# Reshaping a helical minibinder against a bacterial phosphoesterase

A loop phenylalanine, flanked in sequence by acidic residues, is the landmark of this site on a bacterial phosphoesterase. A 64-residue minibinder lays two helices across it and the neighbouring loops and strands.

Target sequence: MKIGIISDSHENMPAIAVAVKIFNNEKVKRVFHAGDIISPITHTEFKKLKCPLTAVFGNNDGEREYLKEKFKGLAEFYDFYSGECGGRRIFMVHVPDFVEEIAGRGNYDIVIYGHTHITDIRKSGATLIINPGECGSWLLGKKSVVILETKDLSYKLIDL

Starting binder: MSFLENMSEKELEELQKEAYRIYQETKRESGGKFSPEQRAIANAAIDVILEIAEQRRRNREANQ

Co-folded model of the target and the binder:
Amino acid sequence: MKIGIISDSHENMPAIAVAVKIFNNEKVKRVFHAGDIISPITHTEFKKLKCPLTAVFGNNDGEREYLKEKFKGLAEFYDFYSGECGGRRIFMVHVPDFVEEIAGRGNYDIVIYGHTHITDIRKSGATLIINPGECGSWLLGKKSVVILETKDLSYKLIDL
Amino acid sequence: MSFLENMSEKELEELQKEAYRIYQETKRESGGKFSPEQRAIANAAIDVILEIAEQRRRNREANQ
């Protein structure tokens, strides 16, 4: 099963539109968003996804109840997400604070985080740690997303 | 923790936020390097965060 991974999309509507088009063209079955969606206006682009969106809140997601309401029927929001997708155990959190500690416990196949705006894809034991980088900075940072195959944990880092 | 089964989604969220606040405070007080006592507190906070995430997962699956 293919999944999409995106983070820190902020209010960059053109970058979000590109990411959504990529995810739909790859026929991903779910998209995981590691936080900092920020603005309910971004619903206009995310609603074009052909699959469910699962998100965690980021540190800059200030209007959380409004985000939940605006994205109702499209996305589920958590402070910390635990779930299963394609036979893989997934944990998702926005901040890096204890990503190593959670990965080191060995209870998850995939740990997803955001916040740093820096791509980070590595193994900790049998656990794959993924930060897809930022989708949405208008400034000097590179913009990227990840496509992951759950069957073998292979991935593609895609520049936007 | 079996008592989590009787908590509402809102109660689970609030308890999880409190556990995260404890972790953050412990890390801030440590200056970036945990003492053995601070590590025990931090690990306990992480345990609560994970147990709540798992209980919320179980609740979602029970409603399917």
């Amino acid at each position: 099963m293919k999944i999409g991974i995106i983070s820190d999309s902020h209010e960059n509507m053109p970058a979000i539109a590109v990411a959504v088009k990529i995810f739909n063209n790859e026929k991903v079955k779910r998209v995981f968003h590691a936080g900092d969606i920020i603005s309910p206006i971004t619903h206009t682009e995310f609603k074009k996804l052909k699959c469910p969106l699962t998100a965690v809140f980021g540190n800059n997601d200030g209007e959380r109840e409004y985000l939940k309401e605006k994205f109702k029927g499209l996305a589920e929001f958590y402070d910390f997400y635990s779930g299963e997708c394609g036979g893989r155990r997934i944990f998702m959190v926005h901040v890096p604070d204890f990503v190593e500690e959670i990965a080191g416990r060995g209870n998850y196949d995939i740990v997803i985080y955001g916040h740093t705006h820096i791509t980070d894809i590595r193994k900790s034991g049998a656990t794959l740690i993924i930060n897809p980088g930022e989708c949405g900075s208008w400034l000097l940072g590179k913009k990227s997303v990840v496509i992951l195959e759950t069957k073998d944990l292979s991935y593609k880092l895609i520049d936007l | 923790m079996s008592f989590l089964e009787n908590m509402s989604e809102k109660e689970l969220e609030e308890l999880q936020k409190e556990a995260y606040r404890i972790y953050q405070e412990t890390k801030r007080e440590s200056g970036g390097k945990f003492s053995p006592e601070q590590r025990a507190i931090a690990n306990a906070a992480i345990d609560v965060i994970l147990e709540i995430a798992e209980q919320r997962r179980r609740n979602r699956e029970a409603n399917q």

None of these binders has been made or assayed, so all structures and binding effects are predictions.

Each trial alters the current lead, initially the starting binder, and is compared with it. Residues named here with numbers up to 60 are the binder's; higher numbers, including the landmark Phe98, are the target's.

## Helix 2 and the target's strands

Trial 1 is p.Tyr23Met + p.Arg57Met + p.Arg60Lys. Tyr23, in helix 1, rests on target Asp97 and Phe98 and hydrogen-bonds to the Asp97 backbone. In helix 2, Arg57 lies against Ser82, Gly83 and Arg89, while Arg60 touches Tyr78 and bonds to the Ser82 backbone. The set is predicted to diminish binding. Met23 keeps only Phe98, Met57 and Lys60 largely let go, and binder Glu54 loses its hydrogen bonds. Together, these losses probably loosen the fit.

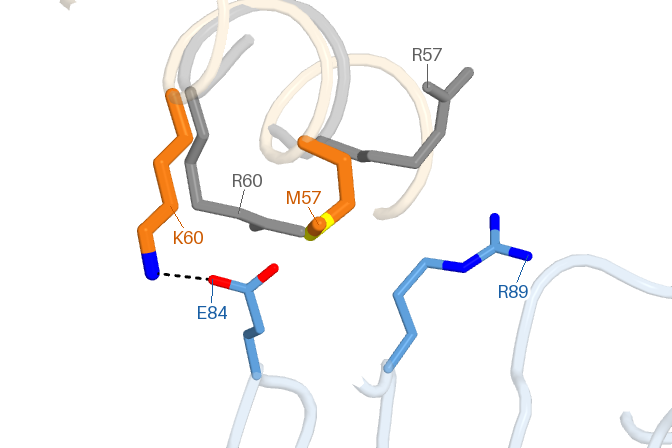
Changes p.Arg57Met + p.Arg60Lys near target Glu84 and Arg89, with old side chains gray, new ones orange and target residues blue. The close-ups each come from a single predicted structure, whose polar contacts are dashed; only those that persist from model to model count as bonds in the text.

Trial 2 combines p.Gln16Ile + p.Asn43Ser + p.Arg57Asp. Gln16, in helix 1, leans on target Phe80; Asn43, in helix 2, grazes Glu101 and Arg105; Arg57 covers Ser82 and Gly83. The predicted effect is strongly negative, and no reliable complex emerges. Aspartate near target Glu84 may be repelled, though the other changes could be responsible.

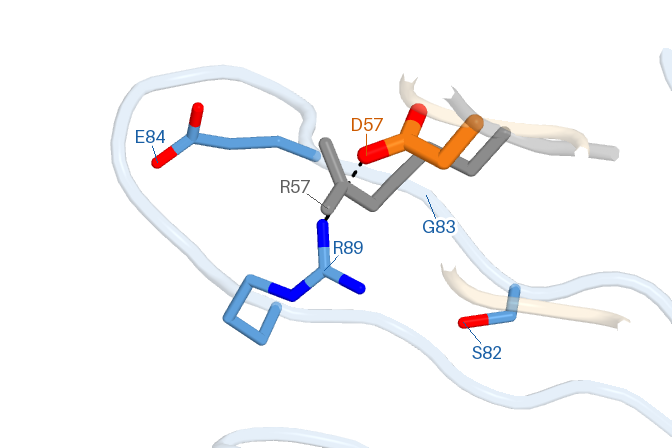
Change p.Arg57Asp with target Ser82, Gly83, Glu84 and Arg89.

Trial 3 makes p.Phe34Trp + p.Leu50Ala + p.Glu54Met. Phe34, in a binder loop, just reaches target Glu101. On helix 2, Leu50 nestles against Phe91, Ile102 and Arg105, and Glu54 hydrogen-bonds to Ser82 and Tyr108 and pairs with Arg89. These changes are predicted to diminish binding sharply, leaving the binder's placement uncertain. Alanine probably underfills a hydrophobic patch, and methionine cannot reproduce a carboxylate's polar bonds.

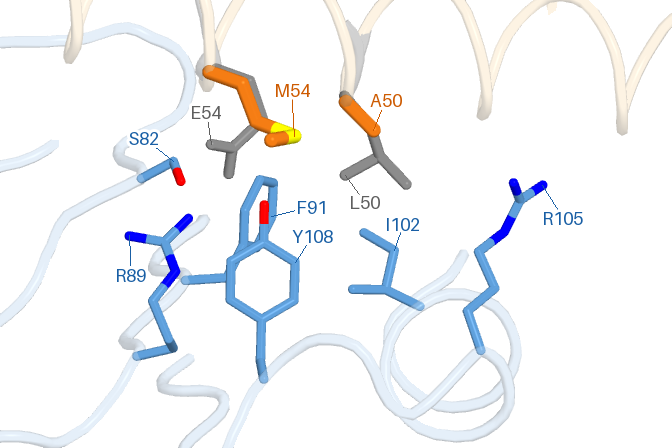
Changes p.Leu50Ala + p.Glu54Met, overlaid on the earlier pose, with target Ser82, Phe91, Ile102 and Tyr108.

Trial 4 brings p.Lys17Gln + p.Asn43Met + p.Leu50Trp. Lys17, in helix 1, brushes target Asp79, Asn43 is similarly peripheral, and Leu50 occupies the Phe91 and Ile102 patch. Again the predicted effect is strongly negative, with no trustworthy binding mode. Tryptophan may be too bulky for that space.

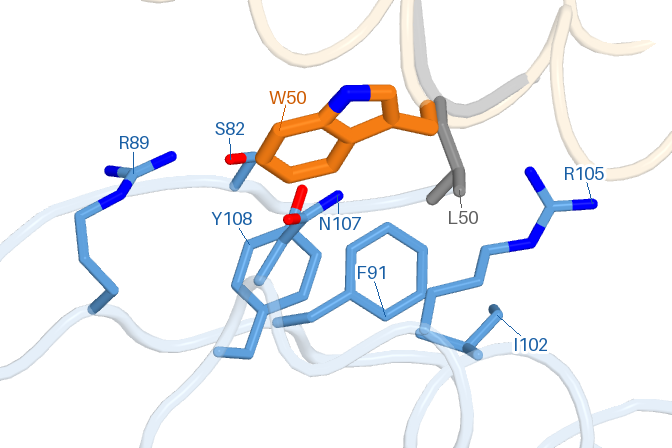
Change p.Leu50Trp, overlaid on the earlier pose, among target Phe91, Ile102, Arg105 and Tyr108.

## Around target Phe80 and Phe98

Trial 5 pairs p.Lys17Arg + p.Ile46Met. Lys17 only skims target Asp79, while Ile46, in helix 2, sits on Phe98, Glu101 and Arg105. The pair is predicted to boost binding and becomes the current lead. Arg17 lies against Asp79 and forms a salt bridge with it, despite nearby Arg64 and Lys68. Met46 keeps Phe98 and Glu101, and binder Tyr20 and Tyr23 lose their hydrogen bonds to Asp97. Arginine's longer reach is the likeliest source of the gain.

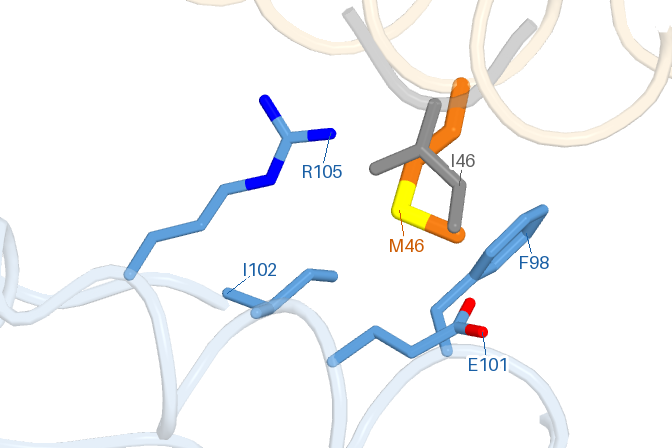
Change p.Ile46Met with target Phe98, Glu101, Ile102 and Arg105.

In trial 6, p.Tyr20Leu + p.Arg60Glu replaces a helix 1 ring resting on target Phe80 and Phe98, and the arginine bonded to the Ser82 backbone. The predicted effect is negative. Leu20 still meets both phenylalanines, but Glu60 gives up the backbone bond and approaches Glu76. The salt bridges of binder Glu13 and Arg17 also disappear. Charge repulsion and these losses plausibly outweigh a few new contacts elsewhere.

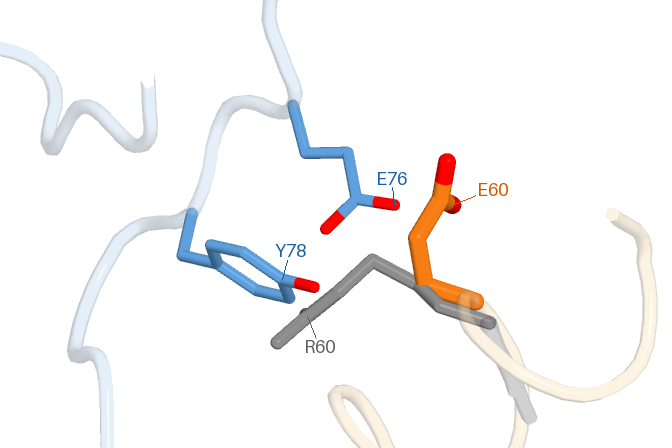
Change p.Arg60Glu beside target Glu76 and Tyr78, with the old binder overlaid on the new pose.

Trial 7 alters helix 2 with p.Asp47Ile + p.Ile49Val + p.Arg56Tyr. Asp47 forms a salt bridge with target Arg105, Ile49 spans Phe80 and Phe98, and Arg56 touches Tyr78. The combination is predicted to diminish binding greatly, and no convincing arrangement is found. Removing a charge pair while trimming a central hydrophobic side chain may be too costly.

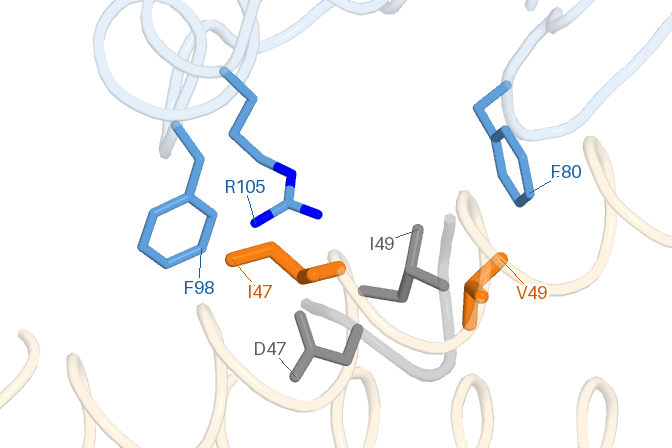
Changes p.Asp47Ile + p.Ile49Val with target Phe80, Phe98 and Arg105.

Trial 8 introduces p.Tyr20Phe + p.Gln24Met + p.Arg56Gln. Tyr20 contacts both target phenylalanines, Gln24 in helix 1 has no stable partner, and Arg56 lies on Tyr78. The predicted effect is positive, making this the current lead. Phe20 also reaches Val95, Met24 settles against Asp97, and Gln56 retains only glancing contact. The tyrosine hydroxyl had already lost its bond to the target, so shedding it and extending the nonpolar surface may improve the fit.

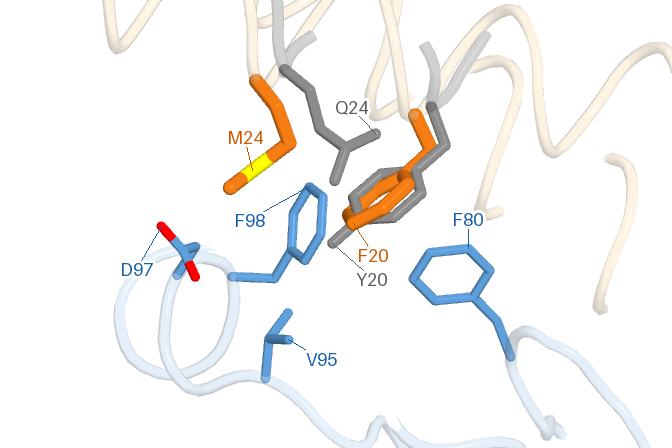
Changes p.Tyr20Phe + p.Gln24Met with target Phe80, Val95, Asp97 and Phe98.

## The Phe91 patch and its polar rim

Trial 9 applies p.Met24Phe + p.Leu50Glu + p.Ala53Lys. Met24 touches target Asp97, Leu50 covers Phe91 and Ile102, and Ala53, in helix 2, sits just off Phe80, Ser82 and Phe91. A strongly negative effect is predicted, with no dependable docking. Burying charges in this hydrophobic region would probably cost them their favourable contact with water, and lysine may not fit.

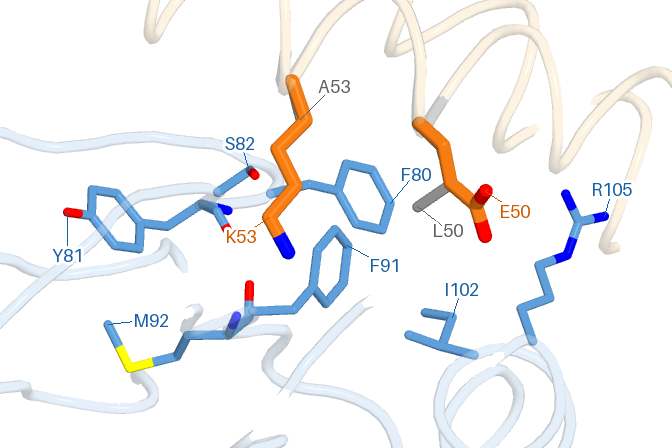
Changes p.Leu50Glu + p.Ala53Lys, overlaid on the earlier pose, with target Phe80, Ser82, Phe91 and Ile102.

Trial 10, p.Glu13Asp + p.Glu54Asp, shortens two acids. Glu13, in helix 1, pairs with target Lys68, and Glu54 bonds to Ser82 and Tyr108. Shortening them is predicted to diminish binding. Asp54 keeps those bonds and adds a salt bridge to Arg89, whereas Asp13 loses Lys68 and sits near the like-charged Asp79. Position 13 therefore looks the more likely cause.

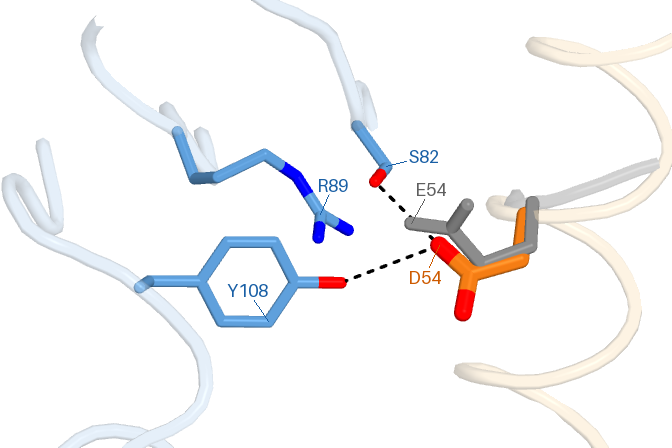
Change p.Glu54Asp with target Ser82, Arg89 and Tyr108.

Trial 11 is p.Arg28Lys + p.Met46Ile + p.Leu50Val. Arg28, in helix 1, makes no lasting contact. Met46 lies on target Phe98 and Glu101, Leu50 on Phe91 and Ile102, and both touch Arg105. The set is predicted to boost binding and is carried forward as the current lead. Lys28 stays free, while Ile46 and Val50 keep those partners except Arg105. Compact branched side chains may fit more snugly, but the contacts offer no clear explanation.

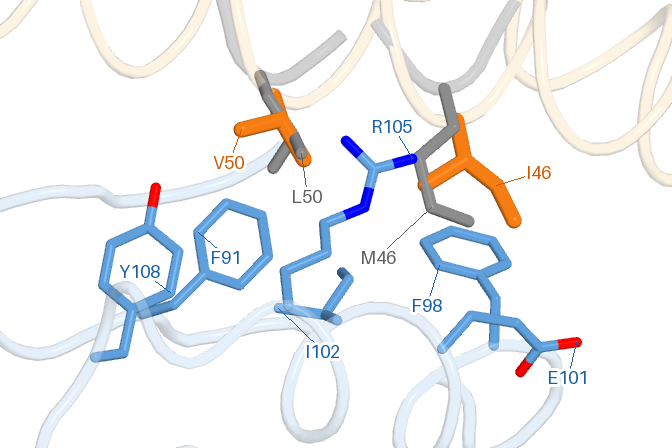
Changes p.Met46Ile + p.Leu50Val with target Phe91, Phe98, Glu101, Ile102 and Arg105.

## Binder loops and the flanks of helix 2

Trial 12 combines p.Ser2Glu + p.Lys33Pro + p.Asn43Asp. Ser2 and Lys33 lie in loops without target partners, and Asn43 grazes Arg105. The predicted effect is neutral, so the current lead stands. Glu2 and Pro33 remain unengaged, and Asp43 seems too marginal to exploit the arginine's charge.

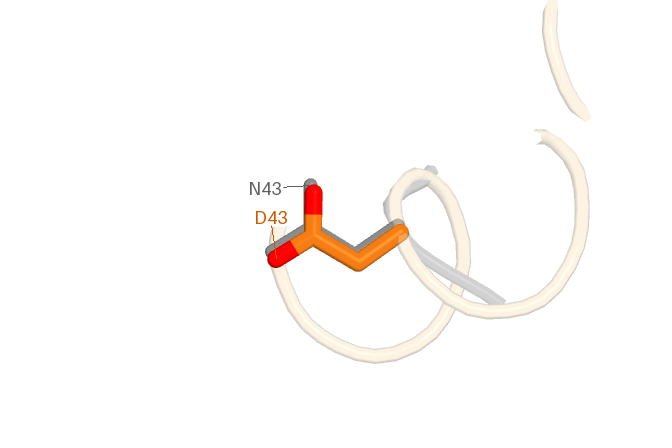
Change p.Asn43Asp, with no target residue near enough to draw.

Trial 13 makes p.Arg39Gln + p.Val48Ile in helix 2. Arg39 forms a salt bridge with target Glu101, and Val48 has no steady partner. Predicted binding is essentially unchanged, and the pair is not kept. Neither new residue engages the target, suggesting that this salt bridge contributes little.

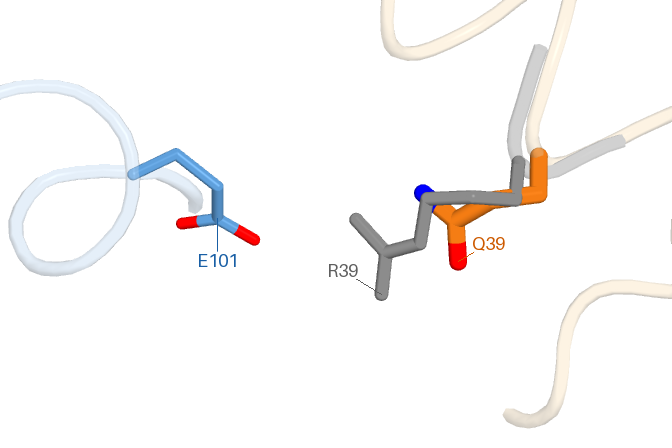
Change p.Arg39Gln with target Glu101.

Trial 14 brings p.Glu5Lys + p.Ala44Met + p.Arg57Ala. Glu5, in a loop, and Ala44, in helix 2, are out of contact; Arg57 rests on target Ser82 and Gly83. The predicted effect is negligible, and the current lead remains. Lys5 and Met44 stay unengaged, and Ala57 only brushes Ser82. Binder Glu54 loses its Ser82 bond while Arg60 gains one to Tyr78. Arg57 appears dispensable, which points to the accompanying changes or the particular replacements in trials 1 and 2.

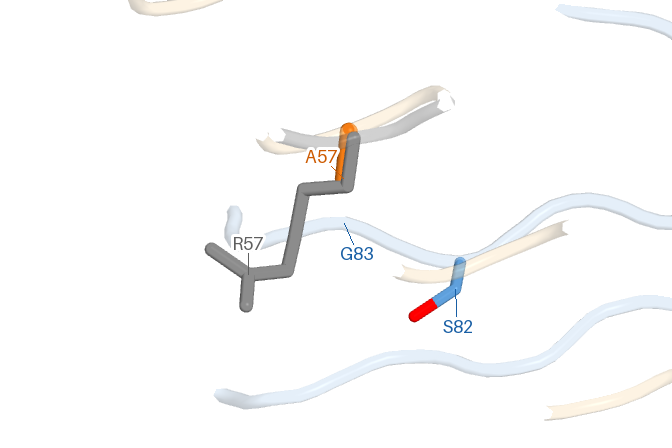
Change p.Arg57Ala with target Ser82 and Gly83.

## Helix 1 and the Ser82 and Tyr108 contacts

Trial 15 applies p.Arg17Lys + p.Lys27Tyr + p.Glu54Leu. In helix 1, Arg17 pairs with target Asp79 and Lys27 with Asp97; Glu54 bonds to Ser82 and Tyr108. These changes are predicted to diminish binding severely. The binder shifts: Lys17 merely grazes Phe80, Tyr27 hydrogen-bonds to Asp97, Leu54 meets Asn107, and binder Ile49 leaves Phe80. The lost polar contacts probably helped hold the helices in register.

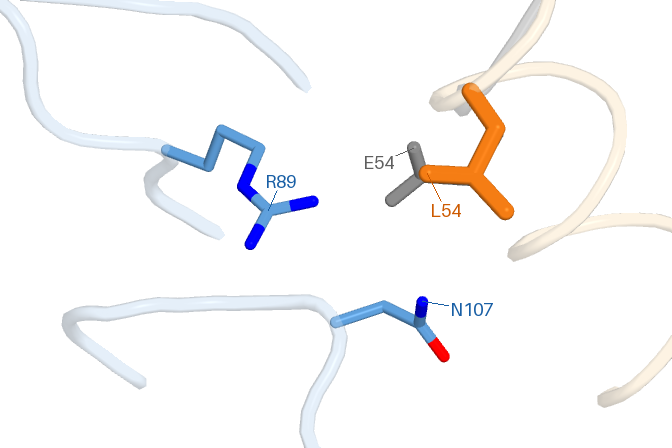
Change p.Glu54Leu near target Arg89 and Asn107, with the old binder overlaid on the new pose.

Trial 16 is p.Phe20Ile + p.Met24Leu + p.Glu54Ala. Phe20 fits among target Phe80, Val95 and Phe98, Met24 lies on Asp97, and Glu54 supplies its hydrogen bonds. The predicted effect is heavily negative, and the complex cannot be modelled with confidence. Isoleucine may cover the aromatic patch poorly, and alanine has no side-chain group for hydrogen bonding.

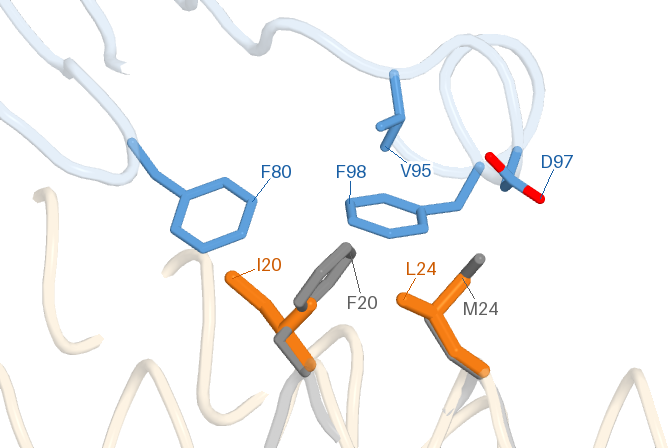
Changes p.Phe20Ile + p.Met24Leu, overlaid on the earlier pose, with target Phe80, Val95, Asp97 and Phe98.

Trial 17 joins p.Gln16Arg + p.Asp47Glu + p.Glu54Gln. Gln16 touches target Phe80, Asp47 pairs with Arg105, and Glu54 reaches Ser82 and Tyr108. The trio is predicted to diminish binding steeply and yields no credible placement. Exact length at 47 or negative charge at 54 may matter, or arginine may crowd Phe80; the trial cannot separate these.

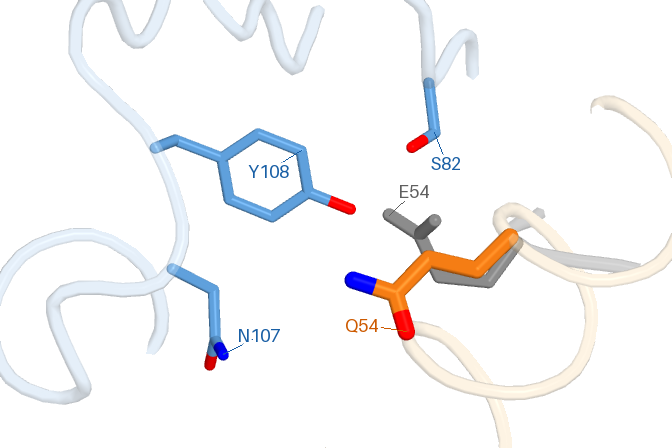
Change p.Glu54Gln with target Ser82, Asn107 and Tyr108.

## The interface as a whole

The best design comes from trial 11 and is predicted to bind far better than the start, with a confidently modelled interface. It carries p.Lys17Arg + p.Tyr20Phe + p.Gln24Met + p.Arg28Lys + p.Leu50Val + p.Arg56Gln.

Final binder: MSFLENMSEKELEELQREAFRIYMETKKESGGKFSPEQRAIANAAIDVIVEIAEQQRRNREANQ

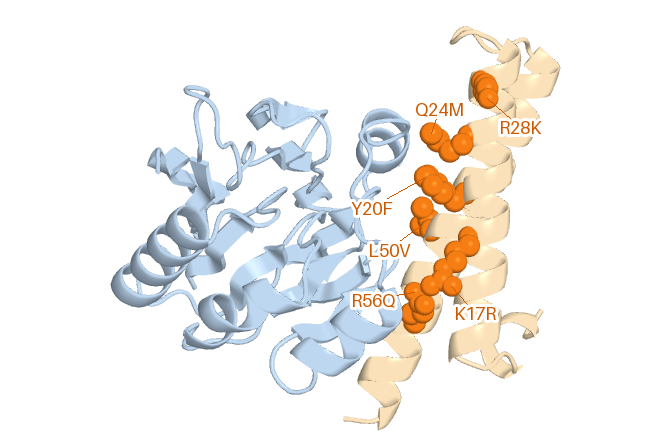
The final complex, with the target pale blue, the binder pale orange and side chains that differ from the start as orange spheres.

Because changes always come in groups, preferences at single positions are inferences. The predictions favor a hydrophobic centre: Phe20, Tyr23, Ile46 and Ile49 around target Phe80 and Phe98, Met24 against Asp97, and a medium aliphatic residue such as Val50 on Phe91 and Ile102.

Around that centre, they favor matched polar groups: Arg17 for target Asp79, Lys27 for Asp97, Asp47 for Arg105, Glu54 for Ser82 and Tyr108, and Arg60 for the Ser82 backbone. Binder Arg39 and Arg57 appear replaceable.

The predictions disfavor tiny, bulky or charged residues at binder position 50, lysine at 53, loss of the acid at 54, and acids placed beside the target's own acids.